# A nanobody on the helical face of a Lachnospiraceae chaperone

The binder covers a mostly helical surface of a molecular chaperone from Lachnospiraceae, where aromatic and aliphatic side chains lie among polar and charged ones. The target sequence may be a single domain of that protein. All structures and binding effects described here are inferred by computation, not observed in experiments.

Target sequence: MEDNRKEQVEALEALKDYNPKICKALNEIIPELKGEKKEDTQEYVDHIFRGVNWELQVINGTLSLLNEKEEQISKSKLNDIIAHINDAYVSKMDEKLAQVIEEELLPFAKALGGCVEKALA

Starting nanobody: EVQLVESGGGTVQPGGSLRLSCEVSGTDFNFQTLGWDRQAPGKQRELVATINLFGITNYADSVKGRFAISRDKDKNTVYLEMNNLKPEDTAVYYCDVESPKPGSFKQEHSWGQGTQVTVSS

Here is the predicted structure of the unmutated complex.
Amino acid sequence: MEDNRKEQVEALEALKDYNPKICKALNEIIPELKGEKKEDTQEYVDHIFRGVNWELQVINGTLSLLNEKEEQISKSKLNDIIAHINDAYVSKMDEKLAQVIEEELLPFAKALGGCVEKALA
Amino acid sequence: EVQLVESGGGTVQPGGSLRLSCEVSGTDFNFQTLGWDRQAPGKQRELVATINLFGITNYADSVKGRFAISRDKDKNTVYLEMNNLKPEDTAVYYCDVESPKPGSFKQEHSWGQGTQVTVSS
């Protein structure tokens, strides 16, 4: 774990740079799922979730560094968000997916930037 | 270290069905993109199916509608249900686990030793 610190820092730097794009995209997709669907809405959803998938993998692989100074990110919370997104996505219910994004995923993503900044400081 | 053990291969007639299993250990199963690749004699390895953290699946065009990927987190096992098998599906099938490479947006692959599927009359 200690030997991987440079790699974890590099992963968190990449996460820090990418996360604002995810936050922006999540804000944009919520109203589309609630009824303002566009021709490309589903393609955009799939693209967003490829990005979120990558972010969650990075968080899991860097969790010890993220929580080194203080407990910032609970692994049980990560698992809950993943399960709720899974349930909503496979249900094909746009309003259910929008609700999970708005109430759980977006707040988590918004807070993530600060968590990464604190871990890297 | 990631370890992958495939099973369920065998010989079937055209139109038959098989279910492949892959038991995954040495990694955090719930935070990996899981999949199946195959390699026929004299051909390059090709991606068959994937399933990510959220249960979002992707399939090669040649198997869409005939194959289904799934997972069981309690058993750390990923499955490939193969229906309406054709001679062209004859190959060694490999379990595939994808993880982010630290400090990079690239993925790393881990493959098992493979299980043989033969479709012949």

Residues are numbered sequentially along each chain, not by an antibody scheme, and belong to the binder unless marked as the target's. Of the three binding loops, CDR1 lies near target N60 and K75, CDR2 meets the patch around target F49 and I85, and CDR3 reaches target A14 and W54. Each variant is made from, and compared with, the best design so far, called the working design.

## The CDR1 contacts and the CDR3 tip

D28I/P102H changes two loops. D28 forms a hydrogen bond with target N60 and a salt bridge with target K75, while P102 rests against target E7. The variant ranks far worse, and no reliable binding pose emerges. Isoleucine cannot replace the polar contacts of aspartate, a plausible cause, though the histidine may contribute.

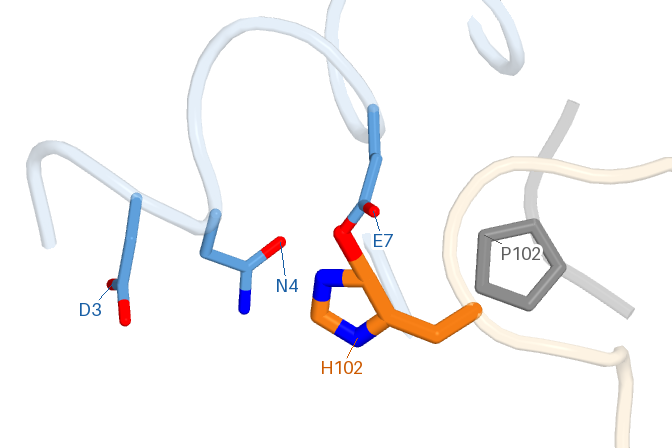
P102H near target D3, N4 and E7, with the old side chain gray, the new one orange and target residues blue. Dashes in these pictures mark polar contacts in a single prediction; some don't hold up in repeat predictions, and the text doesn't count them.

F31Y adds a hydroxyl to a ring lying against target N60, K75, L78, N79 and I82. The calculation favors it, and it becomes the working design. Y31 keeps a backbone hydrogen bond with target Q57, gives up target L78 and gains a hydrogen bond to target N79. P100 also picks up target W54. Tyrosine probably suits this partly polar site because it combines ring packing with a hydrogen-bonding tip.

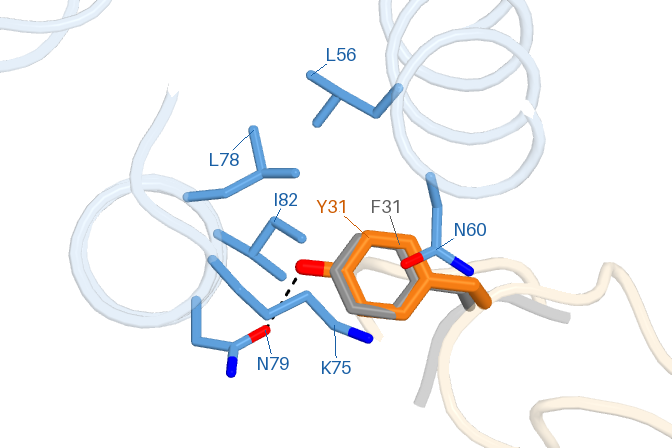
F31Y among target L56, N60, K75, L78, N79 and I82.

G103A adds a methyl group where glycine only grazes target E10, A11 and A14. It ranks worse. Alanine makes the same faint contacts, and P100 loses target W54. The loop may need a backbone shape that glycine adopts more easily.

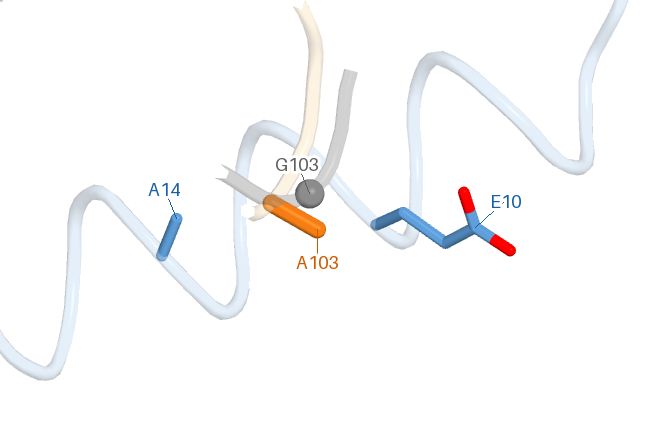
G103A beside target E10 and A14.

## Around target N53 and W54

N52E/L53F alters neighbors in CDR2. Both touch target N53, with which L53 makes a backbone hydrogen bond, and L53 also meets target L56 and Q57. The pair is strongly disfavored by the calculation, which cannot place the binder with confidence. The added charge, the bulkier ring or both may fit poorly against the helix.

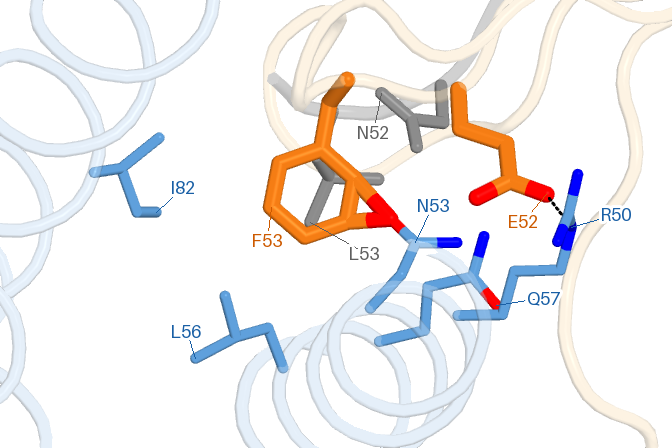
N52E/L53F with target R50, N53, L56, Q57 and I82.

P100V/F105Y replaces a proline touching target W54, Q57 and V58 and a phenylalanine touching target A14, Y18 and W54. This variant ranks better, and both mutations join F31Y in the working design. V100 retains only target Q57, while Y105 lies against target E10, A11, A14 and W54 and makes a backbone hydrogen bond with that tryptophan.

The effects spread. G103 gains a backbone-to-backbone hydrogen bond with target G61, Y31 reaches target L56, and L53 trades target Q57 for target I82. N52 and P102 lose their packing. The loop seems to settle into a better fit, but neither mutation can be credited alone. In this design Q32 and Q107 also hydrogen-bond to target Q57, and Q107 touches target W54.

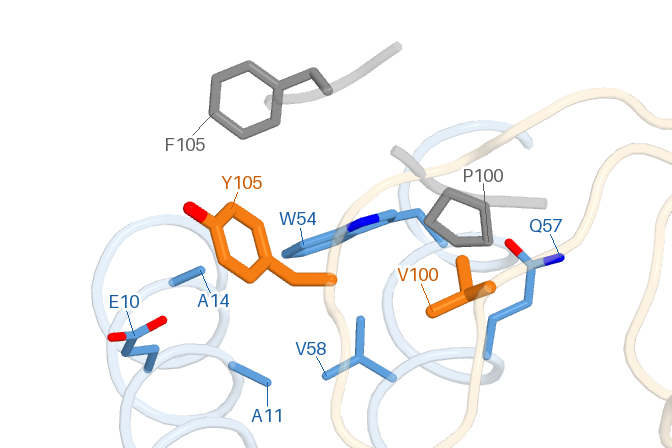
P100V/F105Y with target E10, A11, A14, W54, Q57 and V58, the old binder superimposed on the new pose.

## The flanks of the site and target Q57

D28P/G55V replaces the aspartate that pairs with target N60 and K75, along with a glycine that skims target N86. It ranks far worse. Neither new residue holds a steady contact, and although other contacts appear, F54 loses its hydrogen bond with target N86, and Q32 and E98 lose theirs with target Q57. The missing charge or tighter backbone constraints could be responsible.

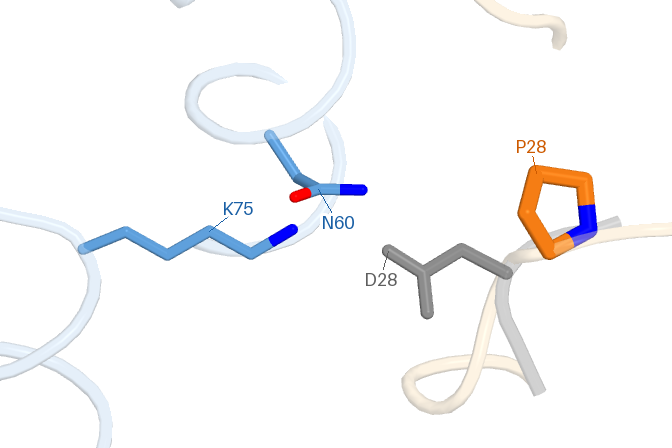
D28P beside target N60 and K75.

G103A/Y105R changes the glycine bonded to target G61 and the ring spanning target E10, A11, A14 and W54. The calculation strongly disfavors it. The binder shifts, leaving A103 against target E7 and R105 against target A14 alone. Losing both the backbone bond and the aromatic packing probably unseats CDR3.

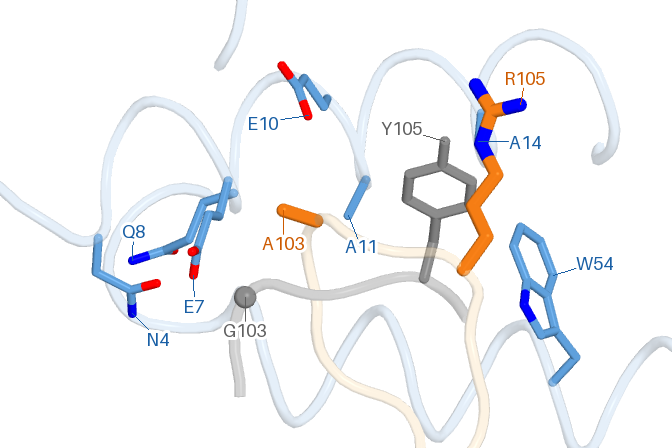
G103A/Y105R with target N4, E7, Q8, E10, A11, A14 and W54.

E98A shortens a residue whose contact is a backbone hydrogen bond with target Q57. The result ranks far worse. That bond survives, but Y105 and Q107 both lose their packing against target W54. The glutamate side chain may therefore act indirectly, by supporting the shape of CDR3.

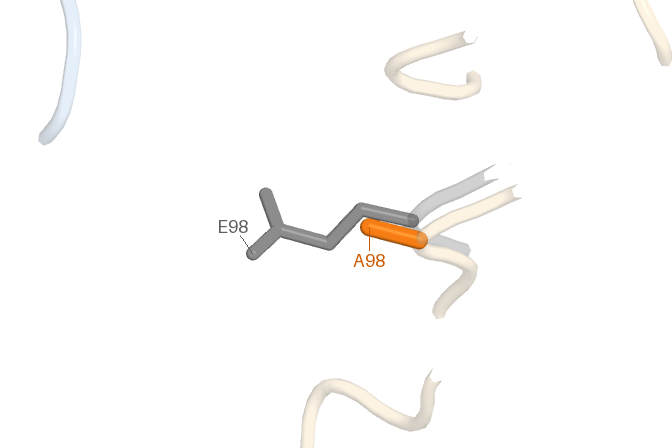
E98A, with no target residue near enough to be drawn.

In G103D/S104M, the partner of target G61 changes together with a serine that brushes target A11 and V58. The pair is heavily disfavored. D103 rests on target E7 and no longer bonds to target G61, M104 makes little contact, and Q32, L53 and F54 each lose an interaction. This again suggests that the loop needs its glycine, although methionine may share the blame.

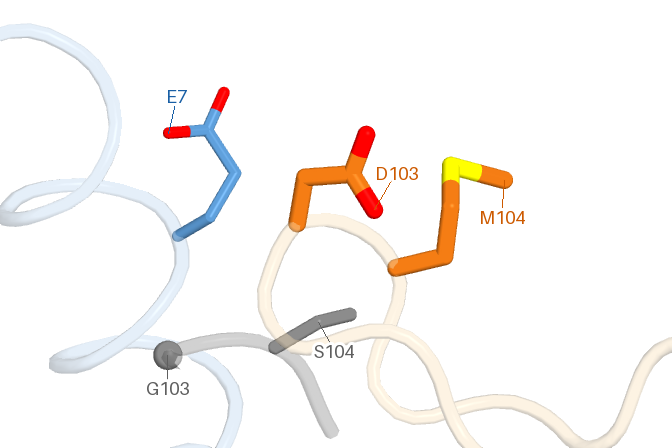
G103D/S104M near target E7, the old binder superimposed on the new pose.

D28S/V100Y exchanges the aspartate at target N60 and K75 and the valine against target Q57. It ranks far worse, with no dependable pose. Serine cannot form a salt bridge, and tyrosine may crowd the helix, but these effects cannot be separated.

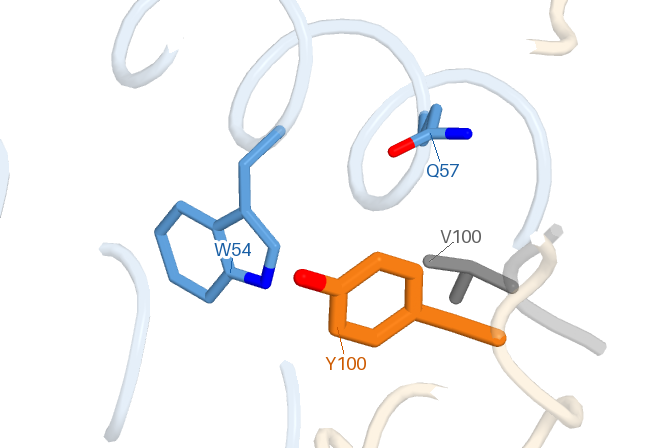
V100Y near target W54 and Q57, the variant superimposed on the earlier design's pose.

Y105R, now on its own, replaces the ring covering target E10, A11, A14 and W54. The calculation disfavors it by a wide margin. Arginine hardly reaches target A14 and W54, and Q32 loses its bond to target Q57. A flexible, charged chain appears to be a poor substitute for a flat ring on this largely nonpolar patch.

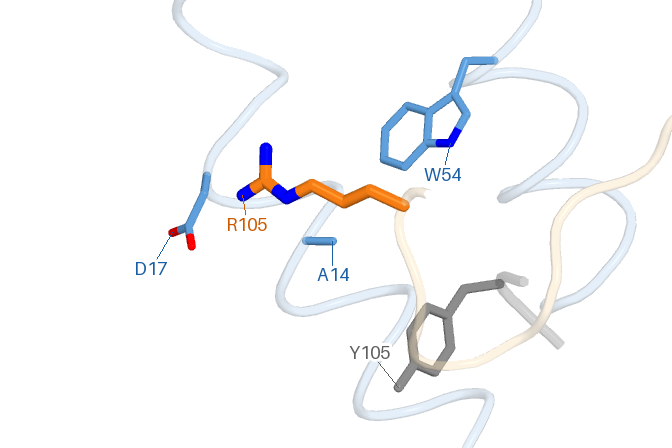
Y105R with target A14, D17 and W54, the old binder superimposed on the new pose.

D28T/S104I puts branched side chains in place of the aspartate bonded to target N60 and K75 and the serine near target A11 and V58. This variant ranks far worse, and its placement is uncertain. Loss of the salt bridge is a likely factor in every D28 variant, though each carries a second mutation.

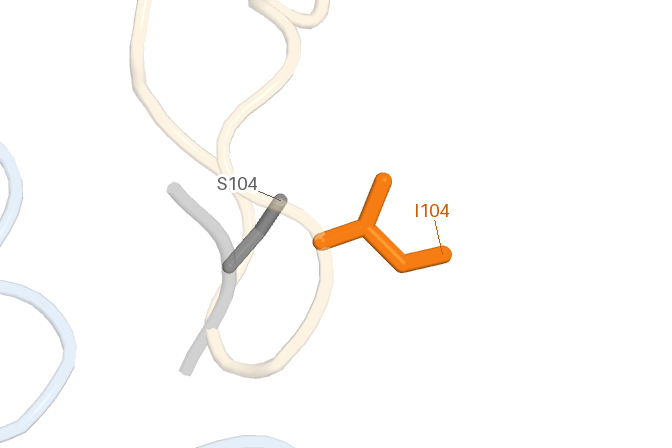
S104I, with no target residue close enough to show.

## The hydrophobic patch and the polar borders

F54L shrinks a side chain nestled among target F49, V52, N53, L56, I82 and I85. It is strongly disfavored. Leucine keeps the backbone hydrogen bond with target N86 but no longer reaches target L56 or I82, and L53 also loses target I82. Hydrophobic character alone seems insufficient without the reach of the ring.

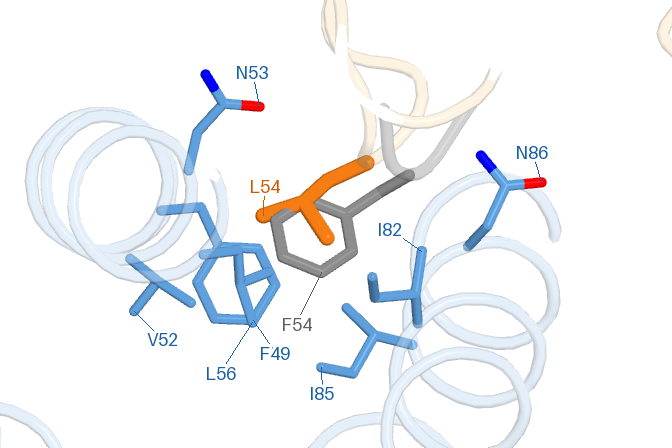
F54L among target F49, V52, N53, L56, I82, I85 and N86.

T33Y enlarges a CDR1 residue in only light contact with target N53 and Q57. It ranks worse. Y33 lies against target R50 and hydrogen-bonds to it, and E98 gains a salt bridge to the same arginine. However, F54, Y105 and Q107 lose contacts with target N53, W54 and Q57, respectively. The new interactions apparently do not repay this disturbance to the center.

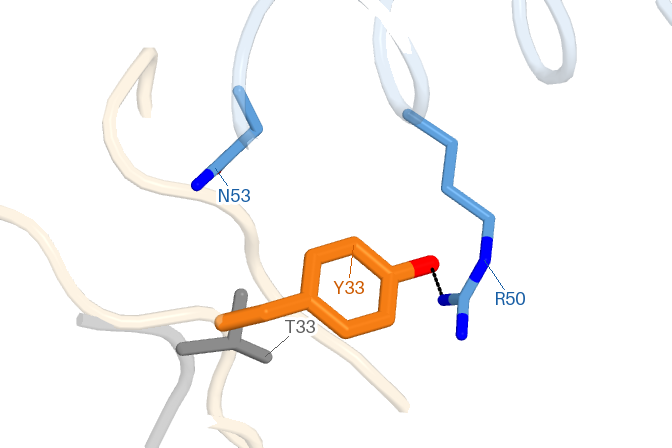
T33Y beside target R50 and N53.

S104D places a charge where serine lightly brushes target A11 and V58. The calculation disfavors it. The contacts are unchanged and do not explain the result.

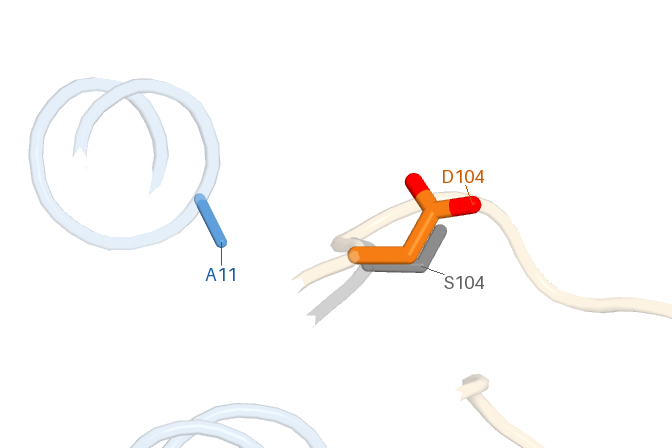
S104D beside target A11.

F54Y/S104P modifies the ring between target F49 and I82 and the serine near target A11 and V58. The variant ranks far worse and yields no trustworthy pose. A hydroxyl may be costly to bury in this mostly nonpolar patch, or proline may distort CDR3.

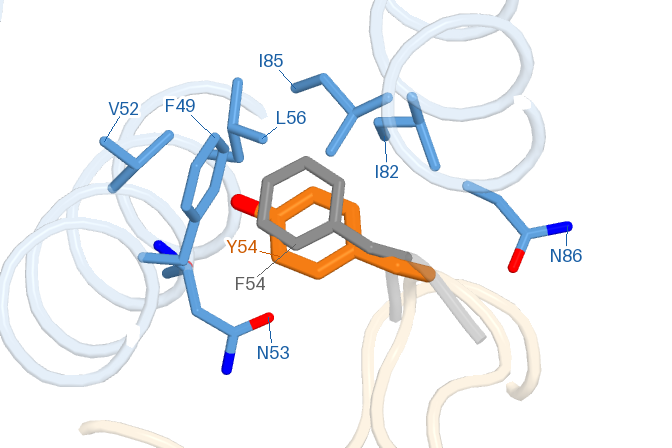
F54Y among target F49, V52, N53, L56, I82, I85 and N86.

G55Y introduces a ring where glycine just skims target N86. It is sharply disfavored by the calculation. Y55 presses against target N86, whose backbone hydrogen bond partner switches from F54 to L53, and I56 reaches target D46. CDR2 seems to rearrange, suggesting that its turn depends on glycine.

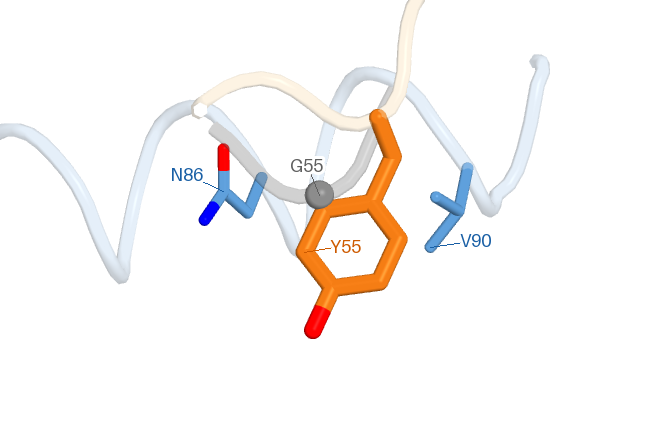
G55Y near target N86 and V90.

Y31H/E98N changes two residues that make backbone hydrogen bonds with target Q57. Y31 also bonds to target N79 and touches target L56, N60, K75 and I82. The pair ranks far worse, with no convincing pose. Histidine may fill the site less well, and E98A has already suggested that losing the glutamate is costly in itself.

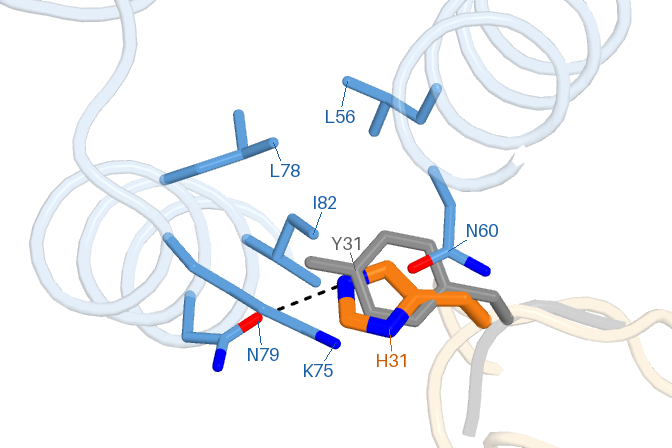
Y31H among target L56, N60, K75, L78, N79 and I82.

## The interface as a whole

The best design overall is F31Y/P100V/F105Y. It ranks better than the starting nanobody, and its interface is predicted with confidence.

Final sequence: EVQLVESGGGTVQPGGSLRLSCEVSGTDFNYQTLGWDRQAPGKQRELVATINLFGITNYADSVKGRFAISRDKDKNTVYLEMNNLKPEDTAVYYCDVESVKPGSYKQEHSWGQGTQVTVSS

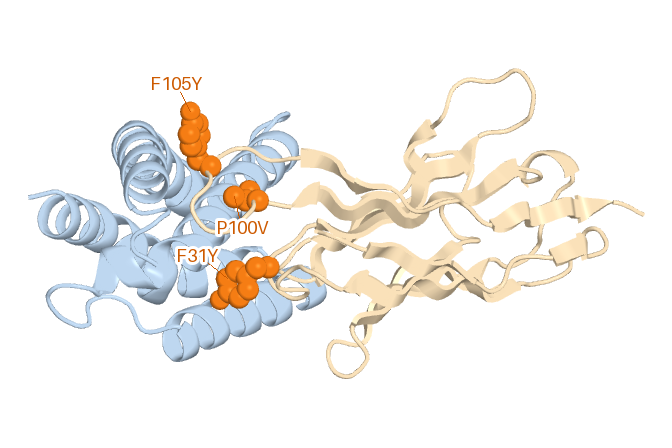
The final complex, with the target pale blue, the binder pale orange and side chains that differ from the start as orange spheres.

The predictions favor three aromatic anchors, each matched to its surroundings. Tyrosine at binder position 31 packs while bonding to target N79. Phenylalanine at 54, flanked by L53 and I56, fills the hydrophobic patch. A ring at 105 covers target A14 and W54, and does best here as tyrosine paired with V100.

Around these anchors, the calculation favors keeping E98, the glycines at 55 and 103, and the hydrogen bonds to target Q57. D28 opposite target K75 probably matters too, although it is never changed alone. For predicted binding, the changes to avoid are shrinking the ring at 54, replacing the ring at 105 with a charged chain, adding bulk at 33 or negative charge at 104, and gaining peripheral contacts at the expense of central ones.